The starting design is a 90-residue minibinder that lays its third and fourth helices against a mostly helical patch of its target, an HPt domain-containing protein from Eubacteriales.

Target sequence: MDSQIKAGLMAAGVDVDEALERFMGSEAMLSRFLKKFPADQGFAALTAALEAGDHEGAVNAAHTLKGLCGNLSIKPLFTGFDRQVALMRAGDWDGAAAMMPQLTEDYNRALEAILTLD

Starting binder sequence: MSEIEEIEELLKALENANEEELEKAIKEIGRFFKKNYGKINPKTASVLRFMYAIAYDDFKEGAPLEIVKEELKFSLRVAKKALKKAKEKQ

Computed backbone of the complex, before any changes:
């Protein structure tokens, strides 16, 4: 993993050191699993579910995204989706929807950085 | 048979698997992980679920068999390390 690419991931909120610990120090395997993030449909599903008032679909999508981001150590998104799930489970759907501008910004930042992996 | 010995057999099953043999191994690995998730650190179990799901999806989508094998072998090595840690705490 190129040091400039690694720095870009860290600047976008990926805790590369934590992720490498989970991936047994393998930069190659970490890179392979990170490259699955762009093809993930969870964020689009979350957005669509919130727009449709599909509360069950929204909780499922946000919870899945929280797990994905936790496994890949994308810390701002993990924290954001964790809080969003808590709001949804408390019935605060307006609060959950209000988080989407910041989550979208954080998501696009992570996505842009991951796309530099080739 | 211990969990570690079962992992070694699963790793051997992957080594030269053709497509049919790989499909069987994927199912066996899934059952092995399901049986053993409760014996390891929850964060590691979450990563194993993620790795297994990726390998399963890659196989279903027609990825090169060697790519799927590499993903599965790696997940088994992660599981092996985690299970050895769990046994050391006994």
């Amino acid at each position: 993993m190129d040091s400039q690419i690694k720095a870009g991931l860290m600047a976008a909120g990926v805790d590369v050191d934590e992720a490498l610990e989970r991936f047994m120090g393998s930069e190659a395997m970490l890179s392979r699993f990170l490259k699955k993030f762009p093809a993930d449909q969870g964020f689009a599903a979350l957005t669509a579910a919130l727009e449709a008032g599909d509360h069950e679909g929204a909780v499922n999508a946000a919870h899945t995204l929280k797990g994905l981001c936790g496994n890949l150590s994308i810390k701002p998104l993990f924290t954001g989706f964790d809080r969003q799930v808590a709001l949804m489970r408390a019935g605060d759907w307006d609060g959950a929807a209000a988080m989407m501008p910041q989550l979208t910004e954080d998501y696009n930042r992570a996505l842009e950085a991951i796309l530099t992996l080739d | 048979m211990s969990e570690i010995e079962e992992i070694e057999e699963l790793l051997k099953a992957l080594e030269n698997a053709n497509e049919e043999e790989l499909e069987k191994a994927i199912k066996e690995i899934g059952r092995f992980f399901k049986k053993n998730y409760g014996k390891i650190n929850p964060k590691t179990a979450s990563v194993l679920r993620f790795m297994y799901a990726i390998a399963y999806d890659d196989f279903k989508e027609g990825a090169p068999l060697e790519i799927v094998k590499e993903e599965l072998k790696f997940s088994l090595r992660v599981a092996k390390k985690a299970l050895k840690k769990a046994k050391e705490k006994q």

On binder helix 3, Phe50, Met51 and Ile54 gather around the target's Phe33, while Ser46 hydrogen-bonds to target Asn71 and Asp58 forms a salt bridge with target Lys36. On helix 4, Phe74 rests against the target's Phe23, Ser26 and Met29, and Val78 and Lys81 meet its loop residue Met24. All structures and changes in binding described here are computed, with none measured at the bench.

What happens when p.Lys43Leu removes a positive charge from binder helix 3?

Prediction: The candidate ranks lower than the starting design. Lys43 sits near the similarly charged target Arg22, which leucine only grazes. Relieving that repulsion might be expected to help, so the contacts do not explain the result.

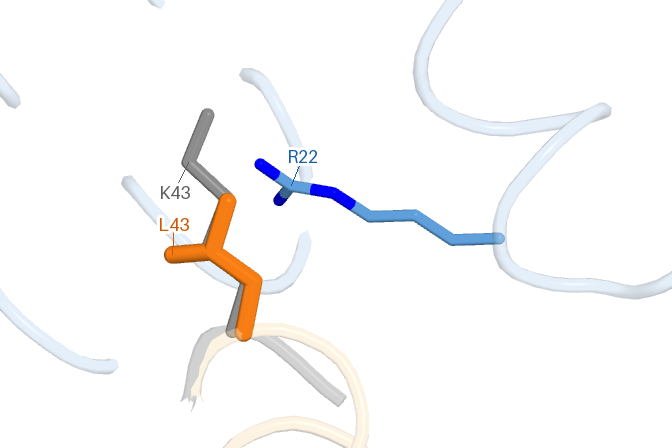
Binder p.Lys43Leu beside target Arg22, with the old side chain in gray, the new one in orange and the target in blue. These views use one predicted model apiece and draw its polar contacts as dashes; the text counts only contacts that most of the models share.

How does the starting design respond to p.Ser46Thr, which adds a methyl group on helix 3?

Prediction: It ranks far lower. Serine hydrogen-bonds to target Asn71, whereas the threonine candidate cannot be placed reliably on the target. Since the hydroxyl is retained, the extra branch may be what does not fit.

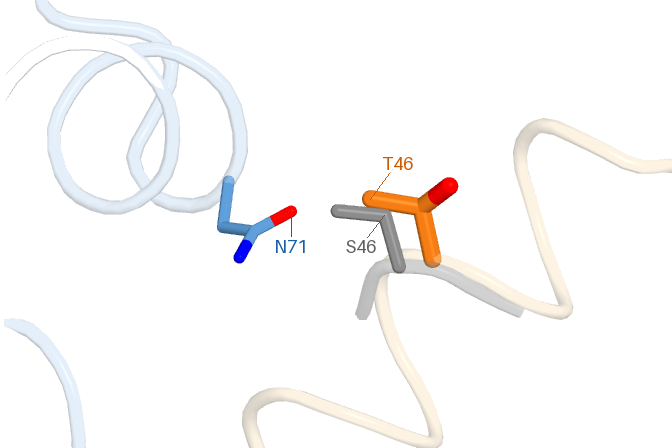
Binder p.Ser46Thr with target Asn71.

What does an aromatic ring on helix 4 do, as in p.Glu71Tyr?

Prediction: This ranks lower than the starting design. Binder Glu71 lies against target Arg32, and tyrosine keeps that contact while reaching target Phe33. The added surface probably does not make up for losing a negative charge beside arginine.

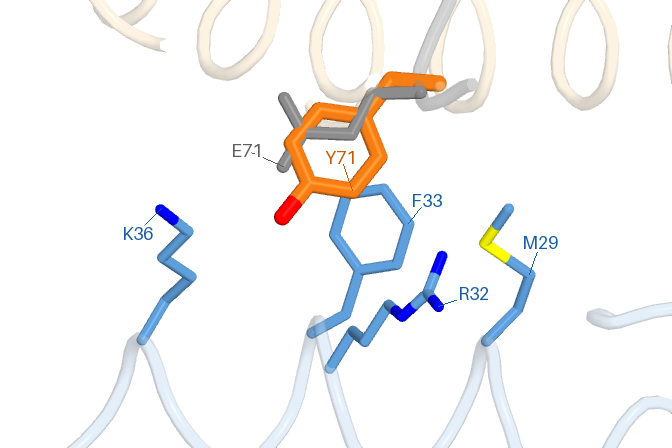
Binder p.Glu71Tyr with target Met29, Arg32, Phe33 and Lys36.

And if p.Phe50Leu takes a ring away from helix 3?

Prediction: The candidate ranks below the starting design. Phenylalanine nestles among the target's Phe33, Leu68, Asn71 and Leu72. Leucine loses Phe33 while keeping the others, suggesting that this site rewards the reach of an aromatic ring.

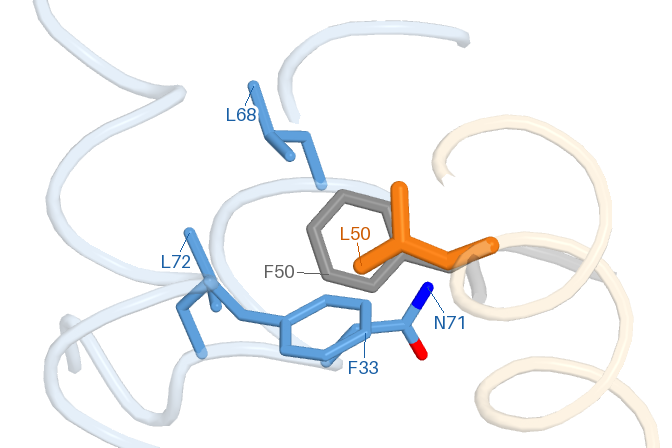
Binder p.Phe50Leu with target Phe33, Leu68, Asn71 and Leu72.

How does p.Phe74His, a smaller and more polar ring on helix 4, compare?

Prediction: It ranks lower than the starting design. Histidine stays against target Met29 but trades the packing with target Phe23 and Ser26 for a hydrogen bond to the Phe23 backbone. Binder Asp58 also gains a salt bridge to target Arg32. These polar gains appear to be worth less than the fit of phenylalanine.

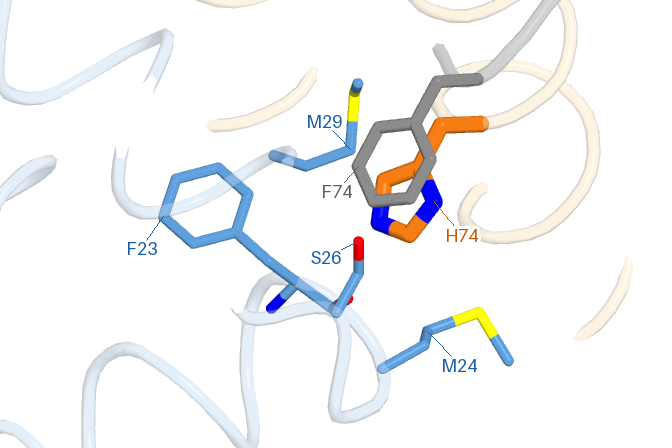
Binder p.Phe74His with target Phe23, Met24, Ser26 and Met29.

What follows when p.Met51Glu puts an acid on helix 3?

Prediction: The candidate ranks far below the starting design, and no dependable bound arrangement emerges. Methionine touches the rings of target Phe23 and Phe33. A carboxylate there would probably have to shed water with little compensation from its nonpolar neighbours.

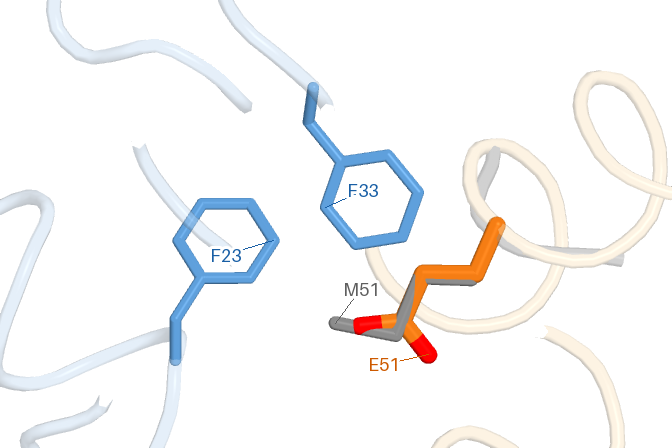
Binder p.Met51Glu with target Phe23 and Phe33.

Where does p.Ile54Val, which trims one carbon from a helix 3 side chain, leave the design?

Prediction: It ranks higher and becomes the best design so far, so Val54 is carried forward. Both residues contact target Phe33 and Lys36, so the partners alone do not explain the gain. The smaller side chain may let the helix settle more comfortably.

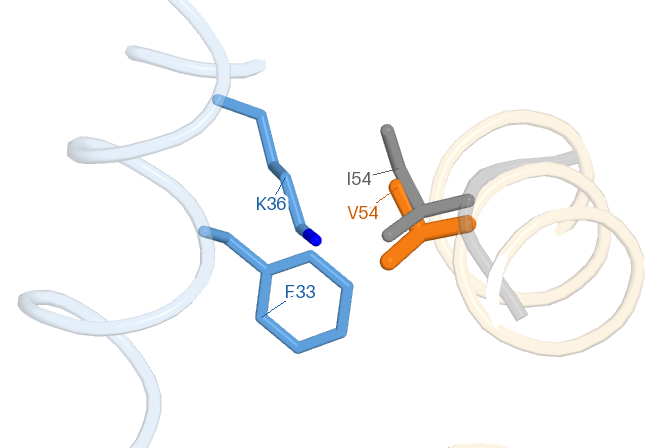
Binder p.Ile54Val with target Phe33 and Lys36.

With Val54 in place, what comes of p.Glu71Met on helix 4?

Prediction: This candidate ranks lower than the best design so far. Glu71 now forms a salt bridge with target Arg32 as well as lying against it. Methionine touches Arg32 and target Phe33 but cannot pair charges. As with tyrosine, extra nonpolar contact seems a poor exchange for the acid.

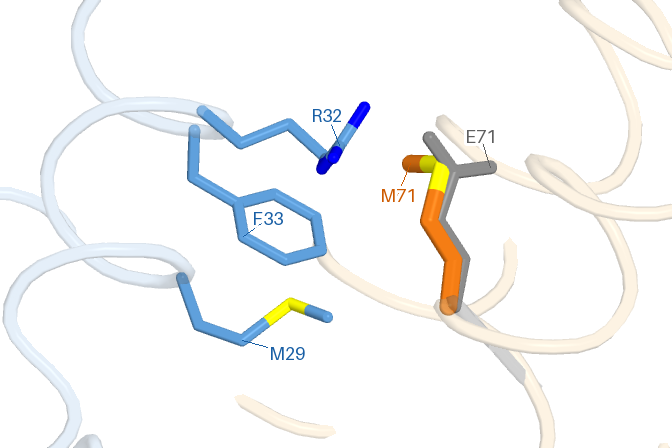
Binder p.Glu71Met with target Met29, Arg32 and Phe33.

How does the Val54 design fare with p.Asp58Tyr on helix 3?

Prediction: It ranks far lower. Aspartate forms a salt bridge with target Lys36, and with tyrosine the binder's position becomes uncertain. The lost charge, the added bulk or both could be responsible.

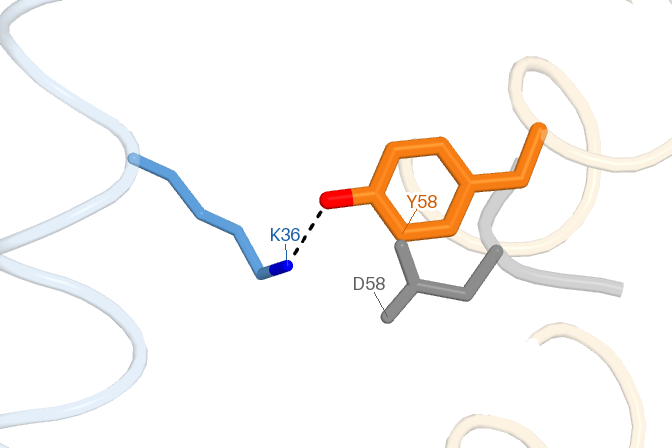
Binder p.Asp58Tyr with target Lys36.

What if p.Phe74Arg puts a long, positive side chain on helix 4?

Prediction: The result ranks far below the best design so far, with no trustworthy model of the complex. The surface that phenylalanine covers, around target Phe23 and Met29, is largely nonpolar and probably ill suited to a charge.

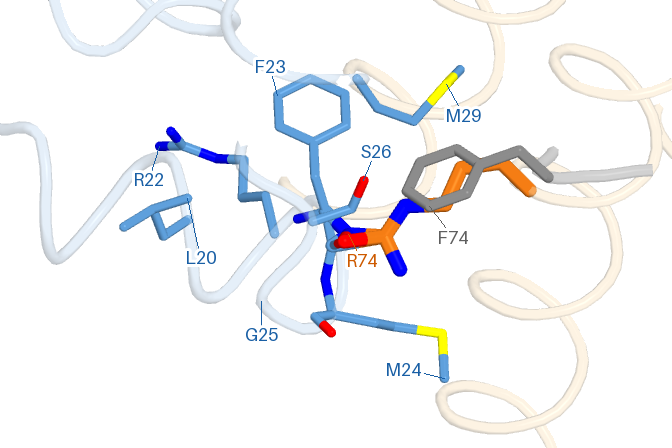
Binder p.Phe74Arg with target residues including Phe23, Met24, Ser26 and Met29.

How does p.Phe74His behave now that the binder carries Val54?

Prediction: This time it ranks far lower than the best design so far. Histidine again hydrogen-bonds to the backbone of target Phe23, and it touches target Phe23, Met24 and Met29 while losing Ser26. A drop in both backgrounds suggests a preference for the nonpolar ring, though the contacts do not explain why this drop is larger.

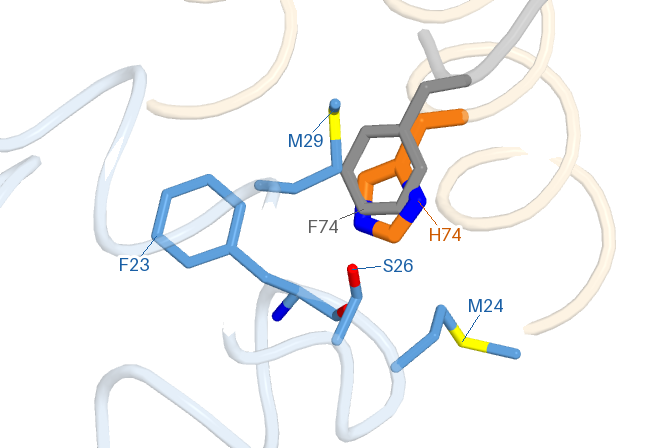
Binder p.Phe74His with target Phe23, Met24, Ser26 and Met29.

What does histidine do on helix 3, through p.Val47His?

Prediction: The candidate ranks about level with the best design so far and is not kept. Valine touches target Arg22 and Asn71. Histidine lies against Arg22 and target Phe23, and hydrogen-bonds to the Arg22 backbone and to Asn71. However, binder Ser46 loses its bond to Asn71 and binder Met51 loses Phe23, so gains and losses may cancel.

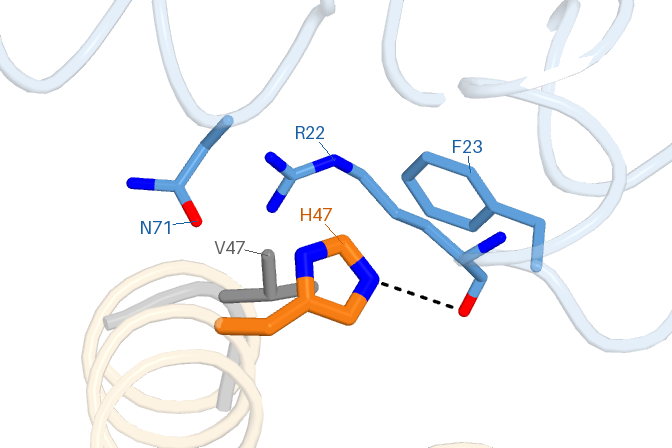
Binder p.Val47His with target Arg22, Phe23 and Asn71.

What is the effect of p.Val54Leu, which restores the original size at this helix 3 position in a different shape?

Prediction: Leucine ranks far lower than valine. It still meets target Phe33 and Lys36, but binder Val47 parts from target Asn71, and binder Lys43 is no longer near target Arg22. Leucine branches farther from the backbone than valine or isoleucine, which may nudge the helix out of position.

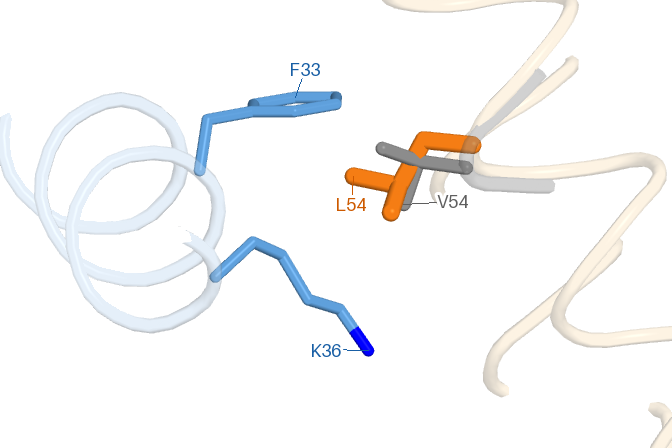
Binder p.Val54Leu with target Phe33 and Lys36.

What happens when p.Ile67Asp exchanges a nonpolar residue on helix 4 for an acid?

Prediction: The candidate ranks higher, and Asp67 joins Val54 in the best design so far. Isoleucine simply leans on target Arg32, whereas aspartate engages it through a salt bridge and a backbone hydrogen bond. Binder Lys43 also ceases to sit near target Arg22. Better matching of charges is a likely reason for the gain.

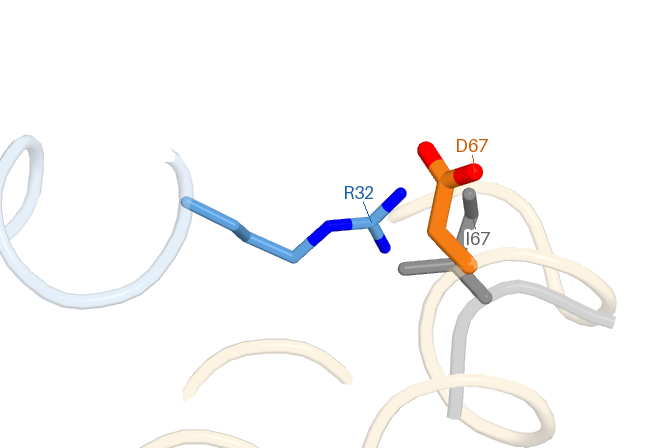
Binder p.Ile67Asp with target Arg32.

How does this design respond when p.Phe50Tyr adds a hydroxyl on helix 3?

Prediction: Its rank is essentially unchanged, and Phe50 stays. Tyrosine preserves the contacts with target Phe33, Leu68, Asn71 and Leu72 and adds a hydrogen bond to the Phe33 backbone. Taken with the leucine result, this suggests that the ring supplies what matters.

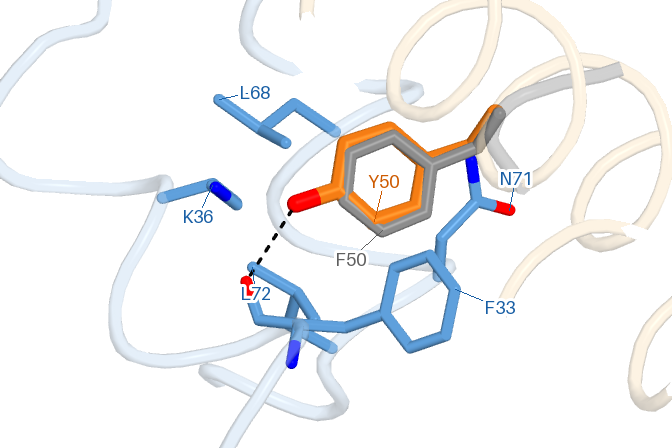
Binder p.Phe50Tyr with target Phe33, Lys36, Leu68, Asn71 and Leu72.

What comes of shrinking a helix 3 side chain with p.Val47Ala?

Prediction: Alanine ranks lower than the best design so far. Valine's packing against target Asn71 gives way to a backbone hydrogen bond with that residue and a contact with target Arg22. A lone methyl group may fill too little of the space.

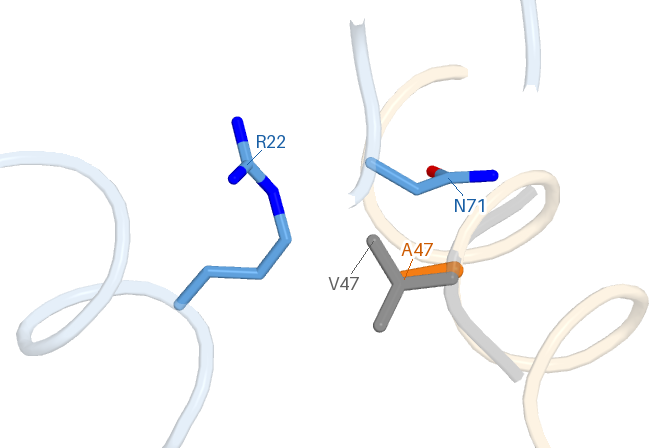
Binder p.Val47Ala with target Arg22 and Asn71.

Where does p.Phe74Tyr, an added hydroxyl on helix 4, place the candidate?

Prediction: It ranks far below the best design so far. Tyrosine keeps target Phe23, Ser26 and Met29 and hydrogen-bonds to the Phe23 backbone, but loses the contact that phenylalanine makes here with target Met24. Binder Val47 also shifts from target Asn71 to Phe23, and binder Lys43 is again near target Arg22. Accommodating a polar group at this position may disturb the wider fit.

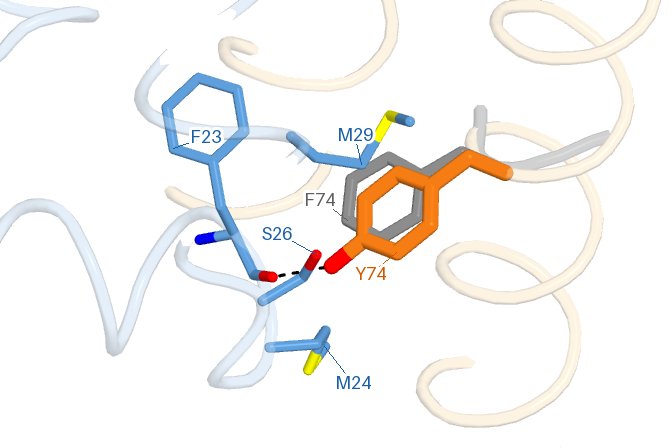
Binder p.Phe74Tyr with target Phe23, Met24, Ser26 and Met29.

What does a longer nonpolar side chain on helix 3 do, as in p.Val47Leu?

Prediction: This candidate ranks higher than the best design so far, and Leu47 is kept. Where valine rests only on target Asn71, leucine reaches target Arg22 and Phe23 and has a backbone hydrogen bond with Asn71. Alanine also makes that bond and touches Arg22, so the gain plausibly comes from nonpolar contact with Phe23. Unlike histidine, leucine reaches that ring while the contacts of binder Ser46 and Met51 remain intact.

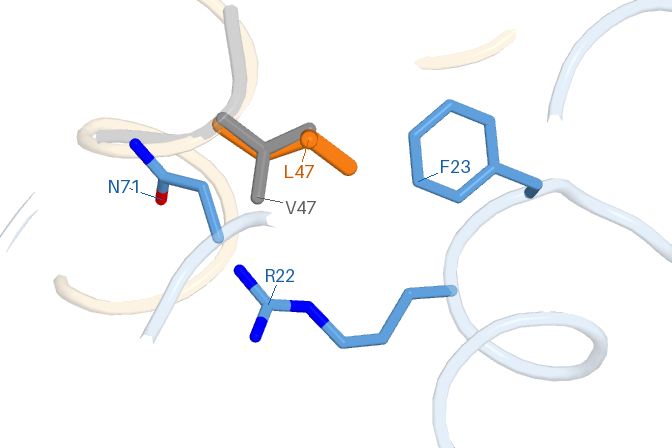
Binder p.Val47Leu with target Arg22, Phe23 and Asn71.

The best design overall combines p.Val47Leu, p.Ile54Val and p.Ile67Asp. It ranks far higher than the starting design, and its interface is predicted with confidence.

Final binder sequence: MSEIEEIEELLKALENANEEELEKAIKEIGRFFKKNYGKINPKTASLLRFMYAVAYDDFKEGAPLEDVKEELKFSLRVAKKALKKAKEKQ

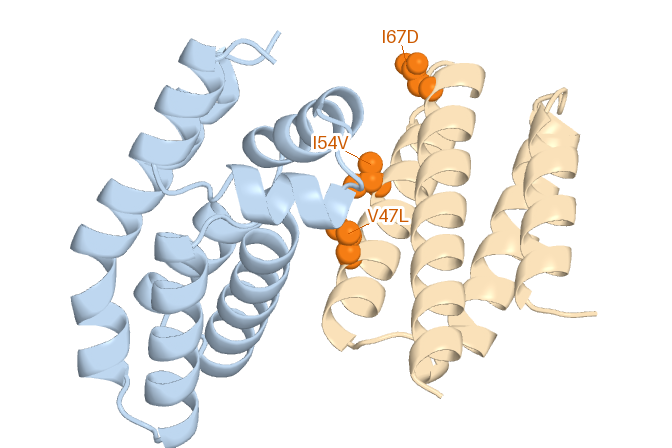
The whole final complex, with the target in pale blue, the binder in pale orange and the side chains that differ from the start as orange spheres.

Against this target, the predictions favor a closely fitted nonpolar core over its Phe23 and Phe33. On binder helix 3, that means leucine at 47, phenylalanine or tyrosine at 50, methionine at 51 and a compact valine at 54. On helix 4, it means phenylalanine at 74. Binder Arg77, Val78 and Lys81 also cover target Met24, although no candidate tests their importance.

Around that core, the predictions favor a small serine at binder position 46 for target Asn71, and acids facing the target's basic residues. Binder Asp58 pairs with target Lys36, while binder Asp67, Glu71 and the untested Glu70 pair with target Arg32.

They disfavor an acid at binder position 51, polar or charged replacements at 74, threonine at 46, leucine at 54, smaller side chains at 47 or 50, and loss of the acids at 58 or 71. A new hydrogen bond alone is no assurance of better predicted binding, especially when existing packing is given up to make it.